Side-chain preferences of an antibody Fv against a bacterial methyltransferase

The target was the bacterial protein ribosomal RNA adenine dimethylase phospholipid N-methyltransferase.

Target sequence: MVEWFDWDTARGVVEYGPGTGVFTEGVTRRLHPDAKFFAIERSAELAAITRNRCPDVTVHEESAADVARLCQSAGIDQVDAIICGLPWASFPESLQRSILDATLDVLRPGGQFATFAYWQGVVLPAGVRFSRRLRESFSEVHRSPTVWRNLPPAFVYRCTK

Starting Fv, numbered sequentially along each chain: VH: EVQLVQSGAEVKKPGSSVKVSCKASGGTSISLLASWVRQAPGQGLEWMGVIILIFQTPNYAQKFQGRVTITADESTSTAYMELSSLRSEDTAVYYCARWVVDEDWYLEIYWGQGTLVTVSS VL: NFMLTQPHSVSESPGKTVTISCTRSSGSVSYDFYQWYQQRPGSAPTTVIYEDNERASGVPDRFSGSIDSSSNSASLTISGLKTEDEADYYCQSFDDPAIAEVFGGGTKLTVL

Computed backbone of the complex, before any changes:
């Protein structure tokens, strides 16, 4: 997931749904020294776990739908890259739309957005509708190579504004 | 448009099995799911199970777990439902349905004409 | 895991408007998309509405679907009622985590 982003040029970076902070660590190793980075995690329990793993990373216990306000507070004018680990299938369609609208609002033209998907979910009705929503929202939507060691097998949607 | 044609009506004895077929034809759209729904006389629609076509993975309603088998042969675009250990209360019209994705990623459902299965001694 | 509840029957006069409700028992109605099926006596169901508010091919625009978050329900509205609209109507949704379909109990529409 994180390898796809252009770390040499990214200066505003946000993570949605870091969970336990595994990708958060990967981001911190790759960040440009001048880059600004924060994570958004609604679960207080998961936010605490992420903070323990990555103590120098700001974790906001809020909704990813509030990303524009949080960017403003962090002094990020436009976001270059967003890494998303959100459990989209657990969200109502209105929340999915709100998060995607806010995401497009803060991404610069040509900004990068990546989110996990599982093959079993992508062939079910909610997964098909989510794929349509991504293709309606972004100018380019591509699938990464499948990560077969996952259970279930997974891939990453790689989206460009 | 997708059209679904099911096998003909059957009369079965208690304790036997029935296998109903459902052949899809027409259209350029991609089928994701094939499902089976039954309707006893004077009753509403009762979901029996579904198969995820690309993975050939069935999932069944708890009520039918252990008695129903749903399969598909995509080389012939045909789904099958087999119900075993038939009882008189299994007398119903059995419908197949397909969940179909179009080129714009809209998801629509098409129904077969139904197959009457009568279970009597 | 949720249930969909419909009124057992509704009736209205030709030319009038009827709304059939489909109330979700748990979780927000906005979590899923809703289909509506029409079943005339002796016939198979046919799709009239899919994805909350999309009309199936050949369905007149006097049929419409909507979502109401305040009552946690989906609705089918039929305006300009005709005698051929007399049928049973079923709402349905798909529960992706359970890999299962959920049907409402059905509503008999009578056009008097």
């Amino acid at each position: 997931m994180v390898e796809w982003f252009d770390w040499d040029t990214a200066r505003g970076v946000v993570e949605y749904g870091p969970g336990t902070g595994v990708f958060t660590e990967g981001v911190t190793r790759r960040l440009h020294p001048d880059a600004k980075f924060f994570a958004i995690e609604r679960s207080a329990e998961l936010a605490a776990i992420t903070r323990n793993r990555c103590p120098d990373v700001t974790v906001h216990e809020e909704s990813a739908a509030d990303v524009a306000r949080l960017c403003q507070s962090a002094g990020i004018d436009q976001v270059d890259a967003i890494i998303c680990g959100l459990p989209w299938a657990s969200f109502p369609e209105s929340l999915q739309r709100s998060i995607l609208d806010a995401t497009l609002d803060v991404l610069r033209p040509g900004g990068q957005f990546a989110t996990f998907a599982y093959w079993q979910g992508v062939v079910l009705p909610a997964g098909v509708r989510f794929s349509r929503r991504l293709r309606e929202s972004f100018s380019e939507v591509h699938r990464s190579p499948t990560v077969w060691r996952n259970l279930p097998p997974a891939f990453v949607y790689r989206c460009t504004k | 448009e997708v059209q679904l044609v099911q096998s003909g009506a059957e009369v079965k004895k208690p304790g036997s099995s029935v296998k109903v077929s459902c052949k899809a034809s027409g259209g350029t759209s991609i089928s994701l799911l094939a499902s089976w729904v039954r309707q006893a006389p004077g009753q509403g629609l009762e979901w029996m199970g579904v198969i995820i076509l690309i993975f050939q993975t069935p999932n069944y309603a708890q009520k039918f777990q252990g008695r129903v088998t749903i399969t598909a042969d995509e080389s012939t675009s045909t789904a099958y439902m087999e119900l075993s250990s038939l009882r008189s209360e299994d007398t119903a019209v059995y419908y197949c349905a397909r969940w179909v994705v179009d080129e714009d990623w809209y998801l629509e459902i098409y129904w077969g004409q139904g197959t009457l299965v009568t279970v009597s001694s | 895991n949720f249930m969909l509840t419909q009124p057992h029957s509704v009736s209205e006069s030709p030319g009038k408007t009827v709304t059939i409700s489909c109330t979700r028992s748990s979780g927000s109605v906005s979590y899923d998309f809703y289909q509506w099926y029409q079943q005339r006596p002796g016939s198979a169901p046919t799709t009239v509405i899919y994805e909350d508010n999309e009309r199936a091919s050949g369905v007149p625009d006097r049929f419409s679907g909507s979502i109401d978050s305040s009552s946690n329900s989906a609705s089918l509205t039929i305006s300009g009622l005709k005698t051929e609209d007399e049928a049973d109507y079923y709402c349905q949704s798909f529960d992706d985590p359970a890999i299962a379909e959920v049907f409402g109990g059905g509503t008999k529409l009578t056009v008097l």

All structures and binding effects described here were inferred by computation, and none was measured.

1. With heavy-chain L107->I / light-chain S30->D, the modelled interface improved over the starting Fv. The leucine, in CDR-H3, had rested on target P125, whereas isoleucine also reached V128 and R129 in the same helix. In CDR-L1, the aspartate kept the serine's main-chain hydrogen bond to the backbone of target E93. Elsewhere, heavy-chain F55 lost touch with target Q120, and light-chain F94 with target L124. A beta-branched side chain may have fitted the helix better, but the effects of the two mutations could not be separated. This variant became the reference, the design on which the next was built and against which it was judged.

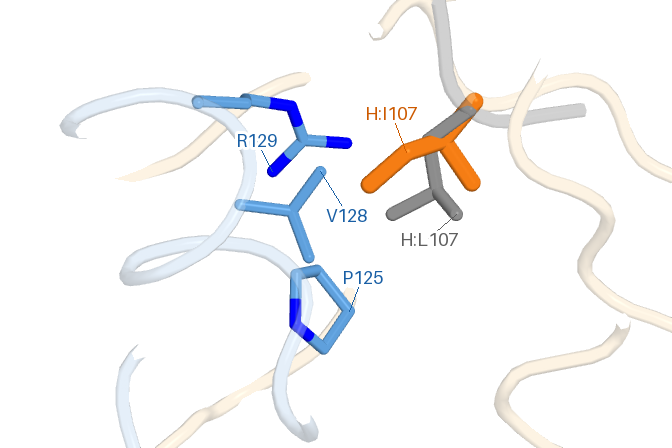
Heavy-chain L107->I is shown with the old side chain in gray, the new one in orange, and target P125, V128 and R129 in blue. In every panel, a dashed line is a polar contact in that particular model; some don't hold up in repeat predictions, and the text doesn't count them.

2. Light-chain F94->A was computed to be strongly unfavorable. The phenylalanine, in CDR-L3, had lain against target P125, a common pairing in which a flat aromatic face covers the proline ring. The alanine variant gave no reliable model of the complex, so its contacts could not be read. A methyl group was presumably too small to replace the ring, either against the proline or as support for neighboring loops. The reference kept F94.

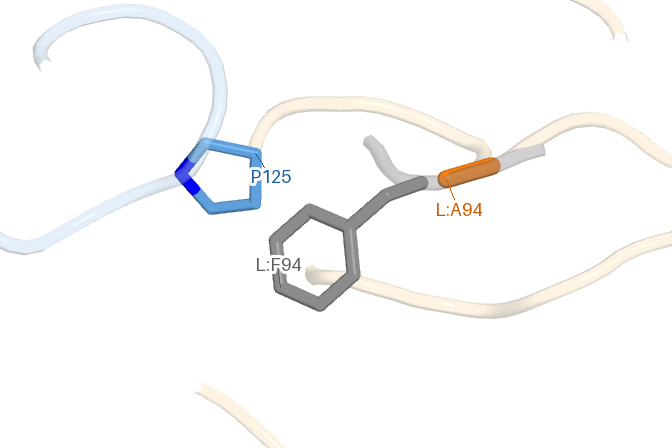
Light-chain F94->A is shown beside target P125.

3. The modelled interface improved with light-chain F33->S. At this CDR-L1 position, phenylalanine had pressed against target E93 and R129, both charged. Serine stayed in contact with R129, formed a hydrogen bond to it and no longer touched E93. Nearby, light-chain D30 settled against target P92 and E93, despite sharing the glutamate's charge, while heavy-chain I107 lost its contact with target R129. A small hydroxyl group probably suited this polar patch better than a bulky ring. The variant became the new reference.

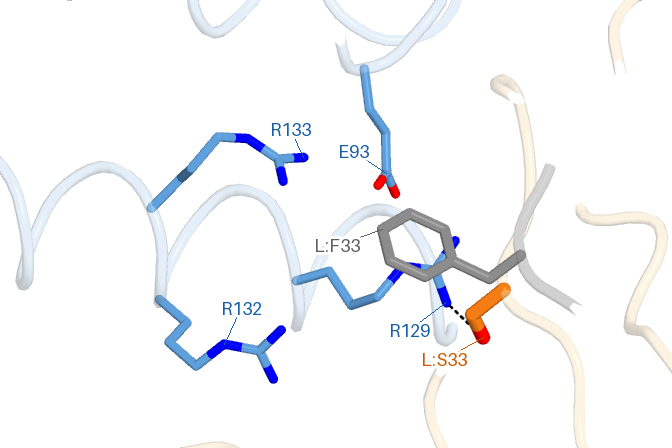
Light-chain F33->S is shown among target E93, R129, R132 and R133.

4. At the same position, light-chain S33->D was computed to be unfavorable. Aspartate remained against target R129 and replaced the serine's hydrogen bond with a salt bridge, but it also brought a negative charge close to target E93. That repulsion, together with the cost of stripping water from a carboxylate, may have outweighed the new attraction. A salt bridge has to be judged along with the other charges around it. Serine was retained.

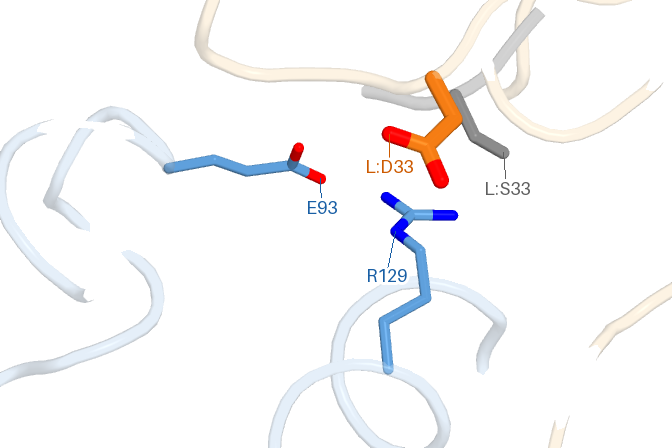
Light-chain S33->D is shown with target E93 and R129.

5. When heavy-chain I54->V / light-chain D30->I was applied, the modelled interface deteriorated. In CDR-H2, valine touched target V123 just as isoleucine had. The light-chain aspartate had lain along target P92, E93 and S94, with hydrogen bonds to the backbone of E93 and S94 and to the S94 side chain. Isoleucine kept only the P92 contact. Losing this polar network seemed the likelier cause, even though the like-charge pairing with E93 went too, but a cost from the shorter valine could not be excluded. Neither mutation was carried forward.

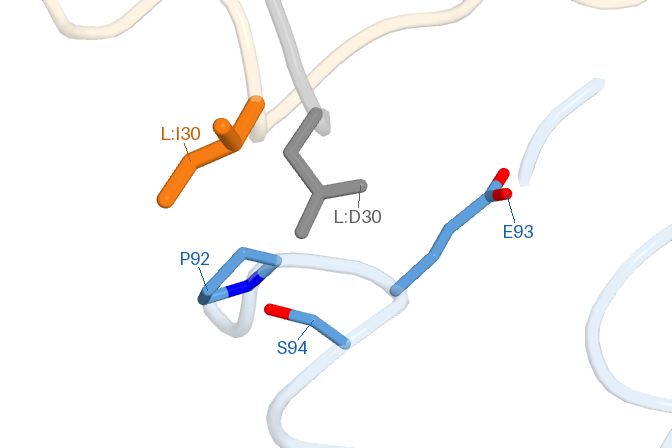
Light-chain D30->I is shown alongside target P92, E93 and S94.

6. Heavy-chain I107->L / light-chain D30->S, which restored two starting residues, was computed to be unfavorable. Leucine touched target P125 and V128, as isoleucine did in the reference, although heavy-chain L32 drew away from P125. Serine preserved the main-chain hydrogen bond with target E93 but none of the aspartate's other contacts from P92 to S94. As in variant 5, the contacts suggested that light-chain D30 mattered, though again it had not been changed alone. The reference stayed as it was.

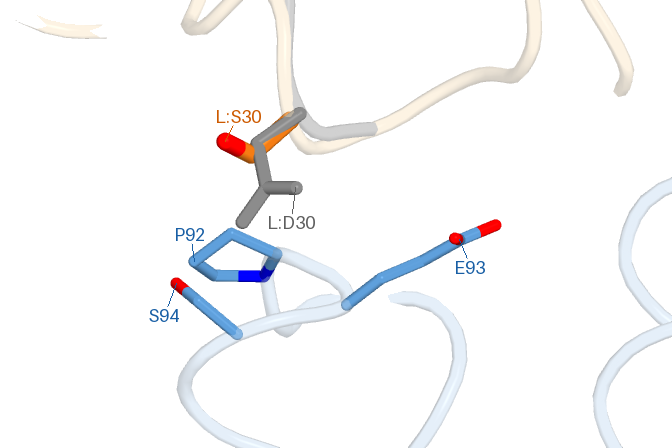
Light-chain D30->S is shown next to target P92, E93 and S94.

7. The modelled interface deteriorated sharply with heavy-chain F55->Y / light-chain F94->I. In CDR-H2, F55 had leaned on target W119 and V123. Tyrosine kept V123 and traded the packing against W119 for a hydrogen bond to its backbone. Light-chain F94 had covered target L124 and P125 in this reference, while isoleucine made no lasting contact. Heavy-chain L32 also came away from target V123 and P125. Poorer coverage of this nonpolar stretch was a plausible cause, consistent with variant 2, although the tyrosine's share was unknown. Both mutations were dropped.

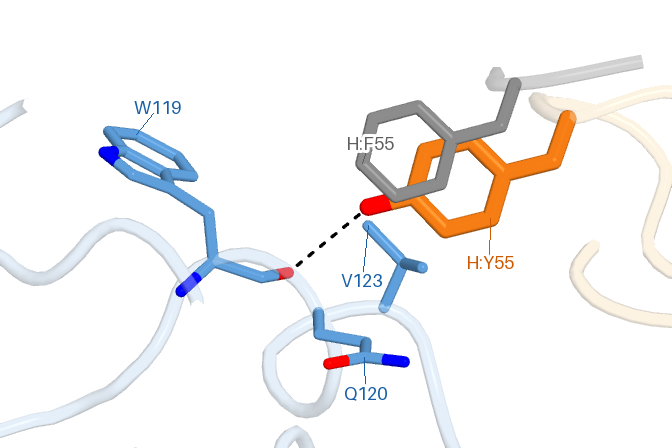
Heavy-chain F55->Y is shown with target W119, Q120 and V123.

8. The combination heavy-chain V101->I / light-chain Y31->D / light-chain S33->F was computed to be unfavorable. In CDR-H3, isoleucine met target V128 as valine had. In CDR-L1, tyrosine had spanned target F91 and P92, but aspartate reached only P92. Phenylalanine returned to target E93 and R129 without the serine's hydrogen bond. Heavy-chain I107 regained target R129, while light-chain D30 lost its contact with target P92 and its main-chain hydrogen bond with E93. CDR-L1 as a whole appeared less well seated, and the reference was kept.

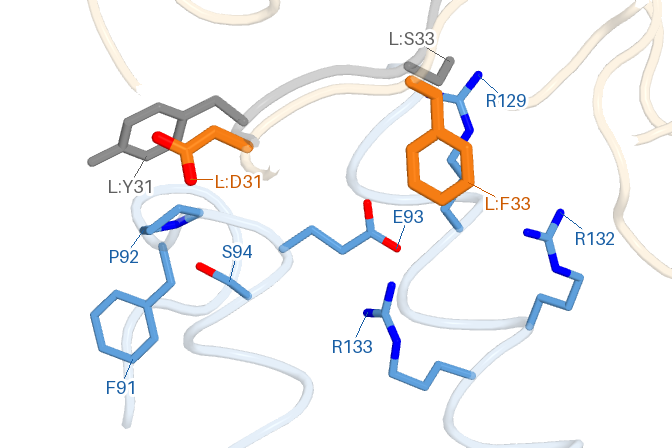
Light-chain Y31->D / S33->F is shown with target F91, P92, E93, S94, R129, R132 and R133.

9. Heavy-chain F55->L / heavy-chain Y106->Q / light-chain D96->W made the modelled interface deteriorate greatly. In the reference, heavy-chain F55 had touched target W119 and V123, and Y106 of CDR-H3 had lain against target R132. Light-chain D96, in CDR-L3, had contacted target L124 and A126 and formed a hydrogen bond to the A126 backbone. The variant could not be placed on the target with confidence, so there were no new contacts to show which mutation was responsible. None was retained.

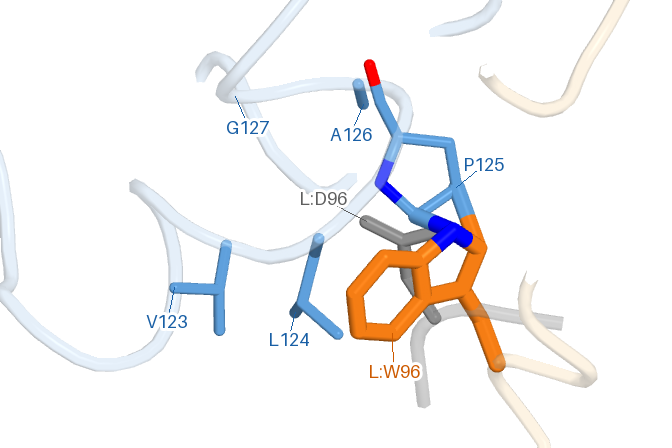
Light-chain D96->W is shown near target V123, L124, P125, A126 and G127.

10. On its own, light-chain D96->W was computed to be highly unfavorable. Again no dependable bound arrangement emerged, so this mutation could have accounted for variant 9, though that did not clear the other two. Target A126 lay at the start of a helix, where exposed backbone NH groups typically welcome a carboxylate. Tryptophan could not accept such a hydrogen bond with its side chain and was probably too large for the site. The reference kept D96.

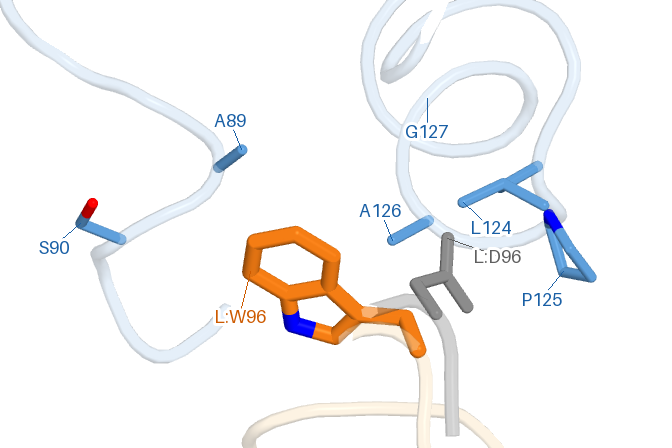
Light-chain D96->W is shown with target A89, S90, L124, P125, A126 and G127.

11. Heavy-chain I30->K / heavy-chain D104->R / light-chain D52->N was computed to be favorable. Heavy-chain position 30, in CDR-H1, had no persistent target contact before or after, and position 104, in CDR-H3, only grazed target R132 with either side chain. The contacts thus explained no effect of these two. In CDR-L2, D52 had sat near the like charge of target E93, whereas neutral asparagine made no stable contact. Relief of that repulsion was a reasonable explanation, but no variant tested it alone. All three mutations entered the reference.

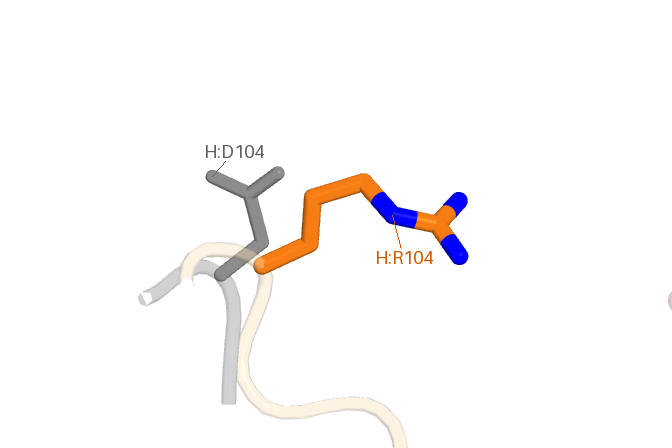
Heavy-chain D104->R is shown with no target residue near enough to be drawn.

12. With heavy-chain R104->D / light-chain Y31->D / light-chain S33->F, the modelled interface deteriorated. Heavy-chain position 104 still only brushed target R132. Light-chain Y31 had covered target S90, F91 and P92 and formed a hydrogen bond to the S90 backbone. Aspartate kept P92 and bonded to target S94 instead. Phenylalanine again lay on target E93 and R129 without the serine's hydrogen bond, and light-chain D30 lost target P92 and its bonds to the E93 backbone. Target R129 gained a contact with heavy-chain I107 and a salt bridge with light-chain E51, apparently too little to compensate. The resemblance to variant 8 implicated the shared CDR-L1 pair without separating its members. The reference was unchanged.

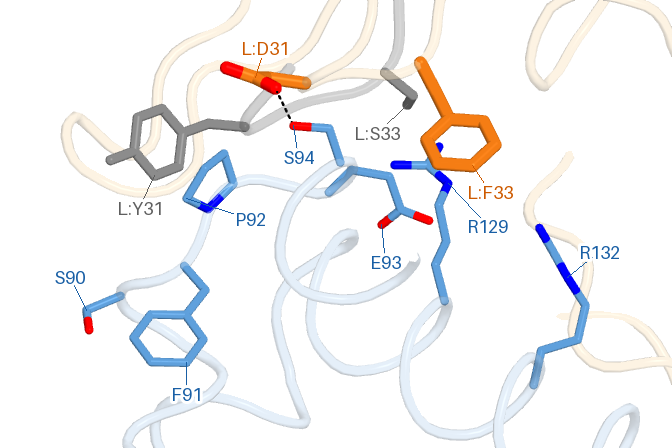
Light-chain Y31->D / S33->F is shown among target S90, F91, P92, E93, S94, R129 and R132.

13. The pair heavy-chain W105->H / light-chain F94->M was computed to be unfavorable. In CDR-H3, tryptophan had stretched across target R132 and R135. Histidine retained the R132 contact and the hydrogen bond made through its own backbone, but did not reach R135. Methionine still touched target P125, as phenylalanine had. A smaller ring against the arginines, a flexible chain against the proline, or both may have been responsible. Neither mutation was adopted.

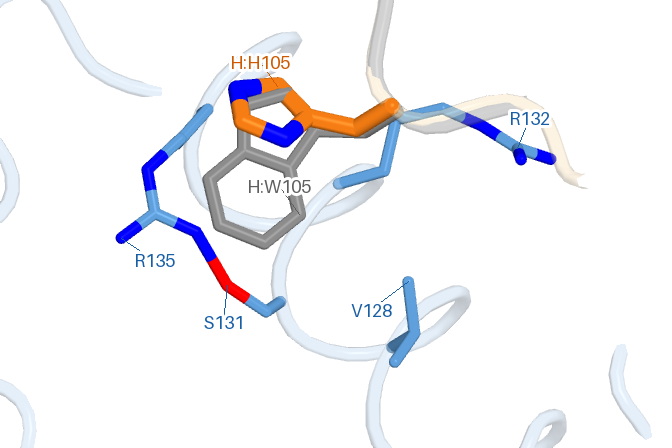
Heavy-chain W105->H is shown beside target V128, S131, R132 and R135.

14. The modelled interface deteriorated with light-chain D96->V. Valine only skimmed target L124 and A126 and lost the aspartate's hydrogen bond to the A126 backbone. Light-chain Y31 also lost its bond to the backbone of target S90. Since a small nonpolar residue fell short here, as bulky tryptophan had more severely, the site seemed to call for both compact size and a hydrogen-bond acceptor. Aspartate was retained.

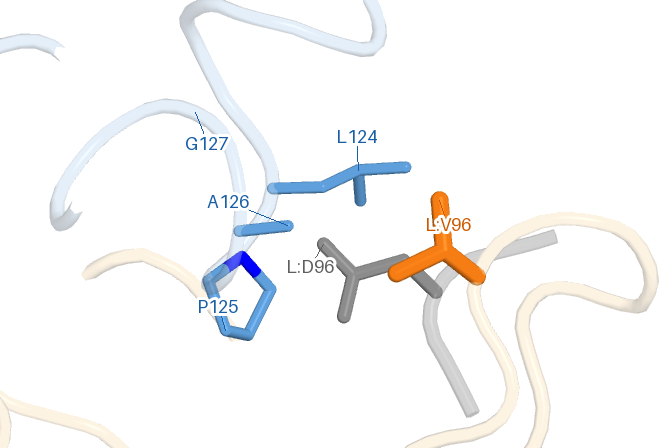
Light-chain D96->V is shown with target L124, P125, A126 and G127.

The best design overall was variant 11, which carried heavy-chain I30->K / D104->R / L107->I and light-chain S30->D / F33->S / D52->N. It was computed to be far more favorable than the starting Fv, and its interface was predicted with moderate confidence.

Final Fv: VH: EVQLVQSGAEVKKPGSSVKVSCKASGGTSKSLLASWVRQAPGQGLEWMGVIILIFQTPNYAQKFQGRVTITADESTSTAYMELSSLRSEDTAVYYCARWVVDERWYIEIYWGQGTLVTVSS VL: NFMLTQPHSVSESPGKTVTISCTRSSGSVDYDSYQWYQQRPGSAPTTVIYENNERASGVPDRFSGSIDSSSNSASLTISGLKTEDEADYYCQSFDDPAIAEVFGGGTKLTVL

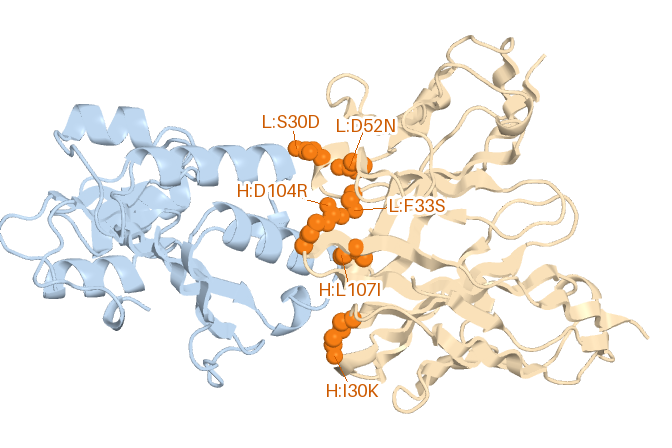
The whole final complex is shown with the target in pale blue, the Fv in pale orange, and the side chains that differ from the start as orange spheres.

The predictions favored a binder that covered the target's nonpolar V123, L124, P125 and V128 with hydrophobic side chains. These came from heavy-chain L32, L33, I52, I54, F55, W99, V101 and I107 and from light-chain F94 and I99, though several were never varied. Single mutations gave the clearest support to three light-chain choices: phenylalanine at 94 against target P125, aspartate at 96 to bond with the backbone of target A126, and a small, neutral serine at 33 beside target R129.

Combined mutations suggested, less firmly, light-chain D30 for hydrogen bonds to target E93 and S94, light-chain Y31 for a ring across target S90 to P92, and heavy-chain W105 for a broad surface against target R132 and R135. The predictions disfavored removing the ring at light-chain 94, placing nonpolar residues at light-chain 96, and putting a bulky ring at light-chain 33. They also argued against negative charge near target E93, as at light-chain 33 and possibly 52. The exception was light-chain D30, whose hydrogen bonds appeared to repay the cost.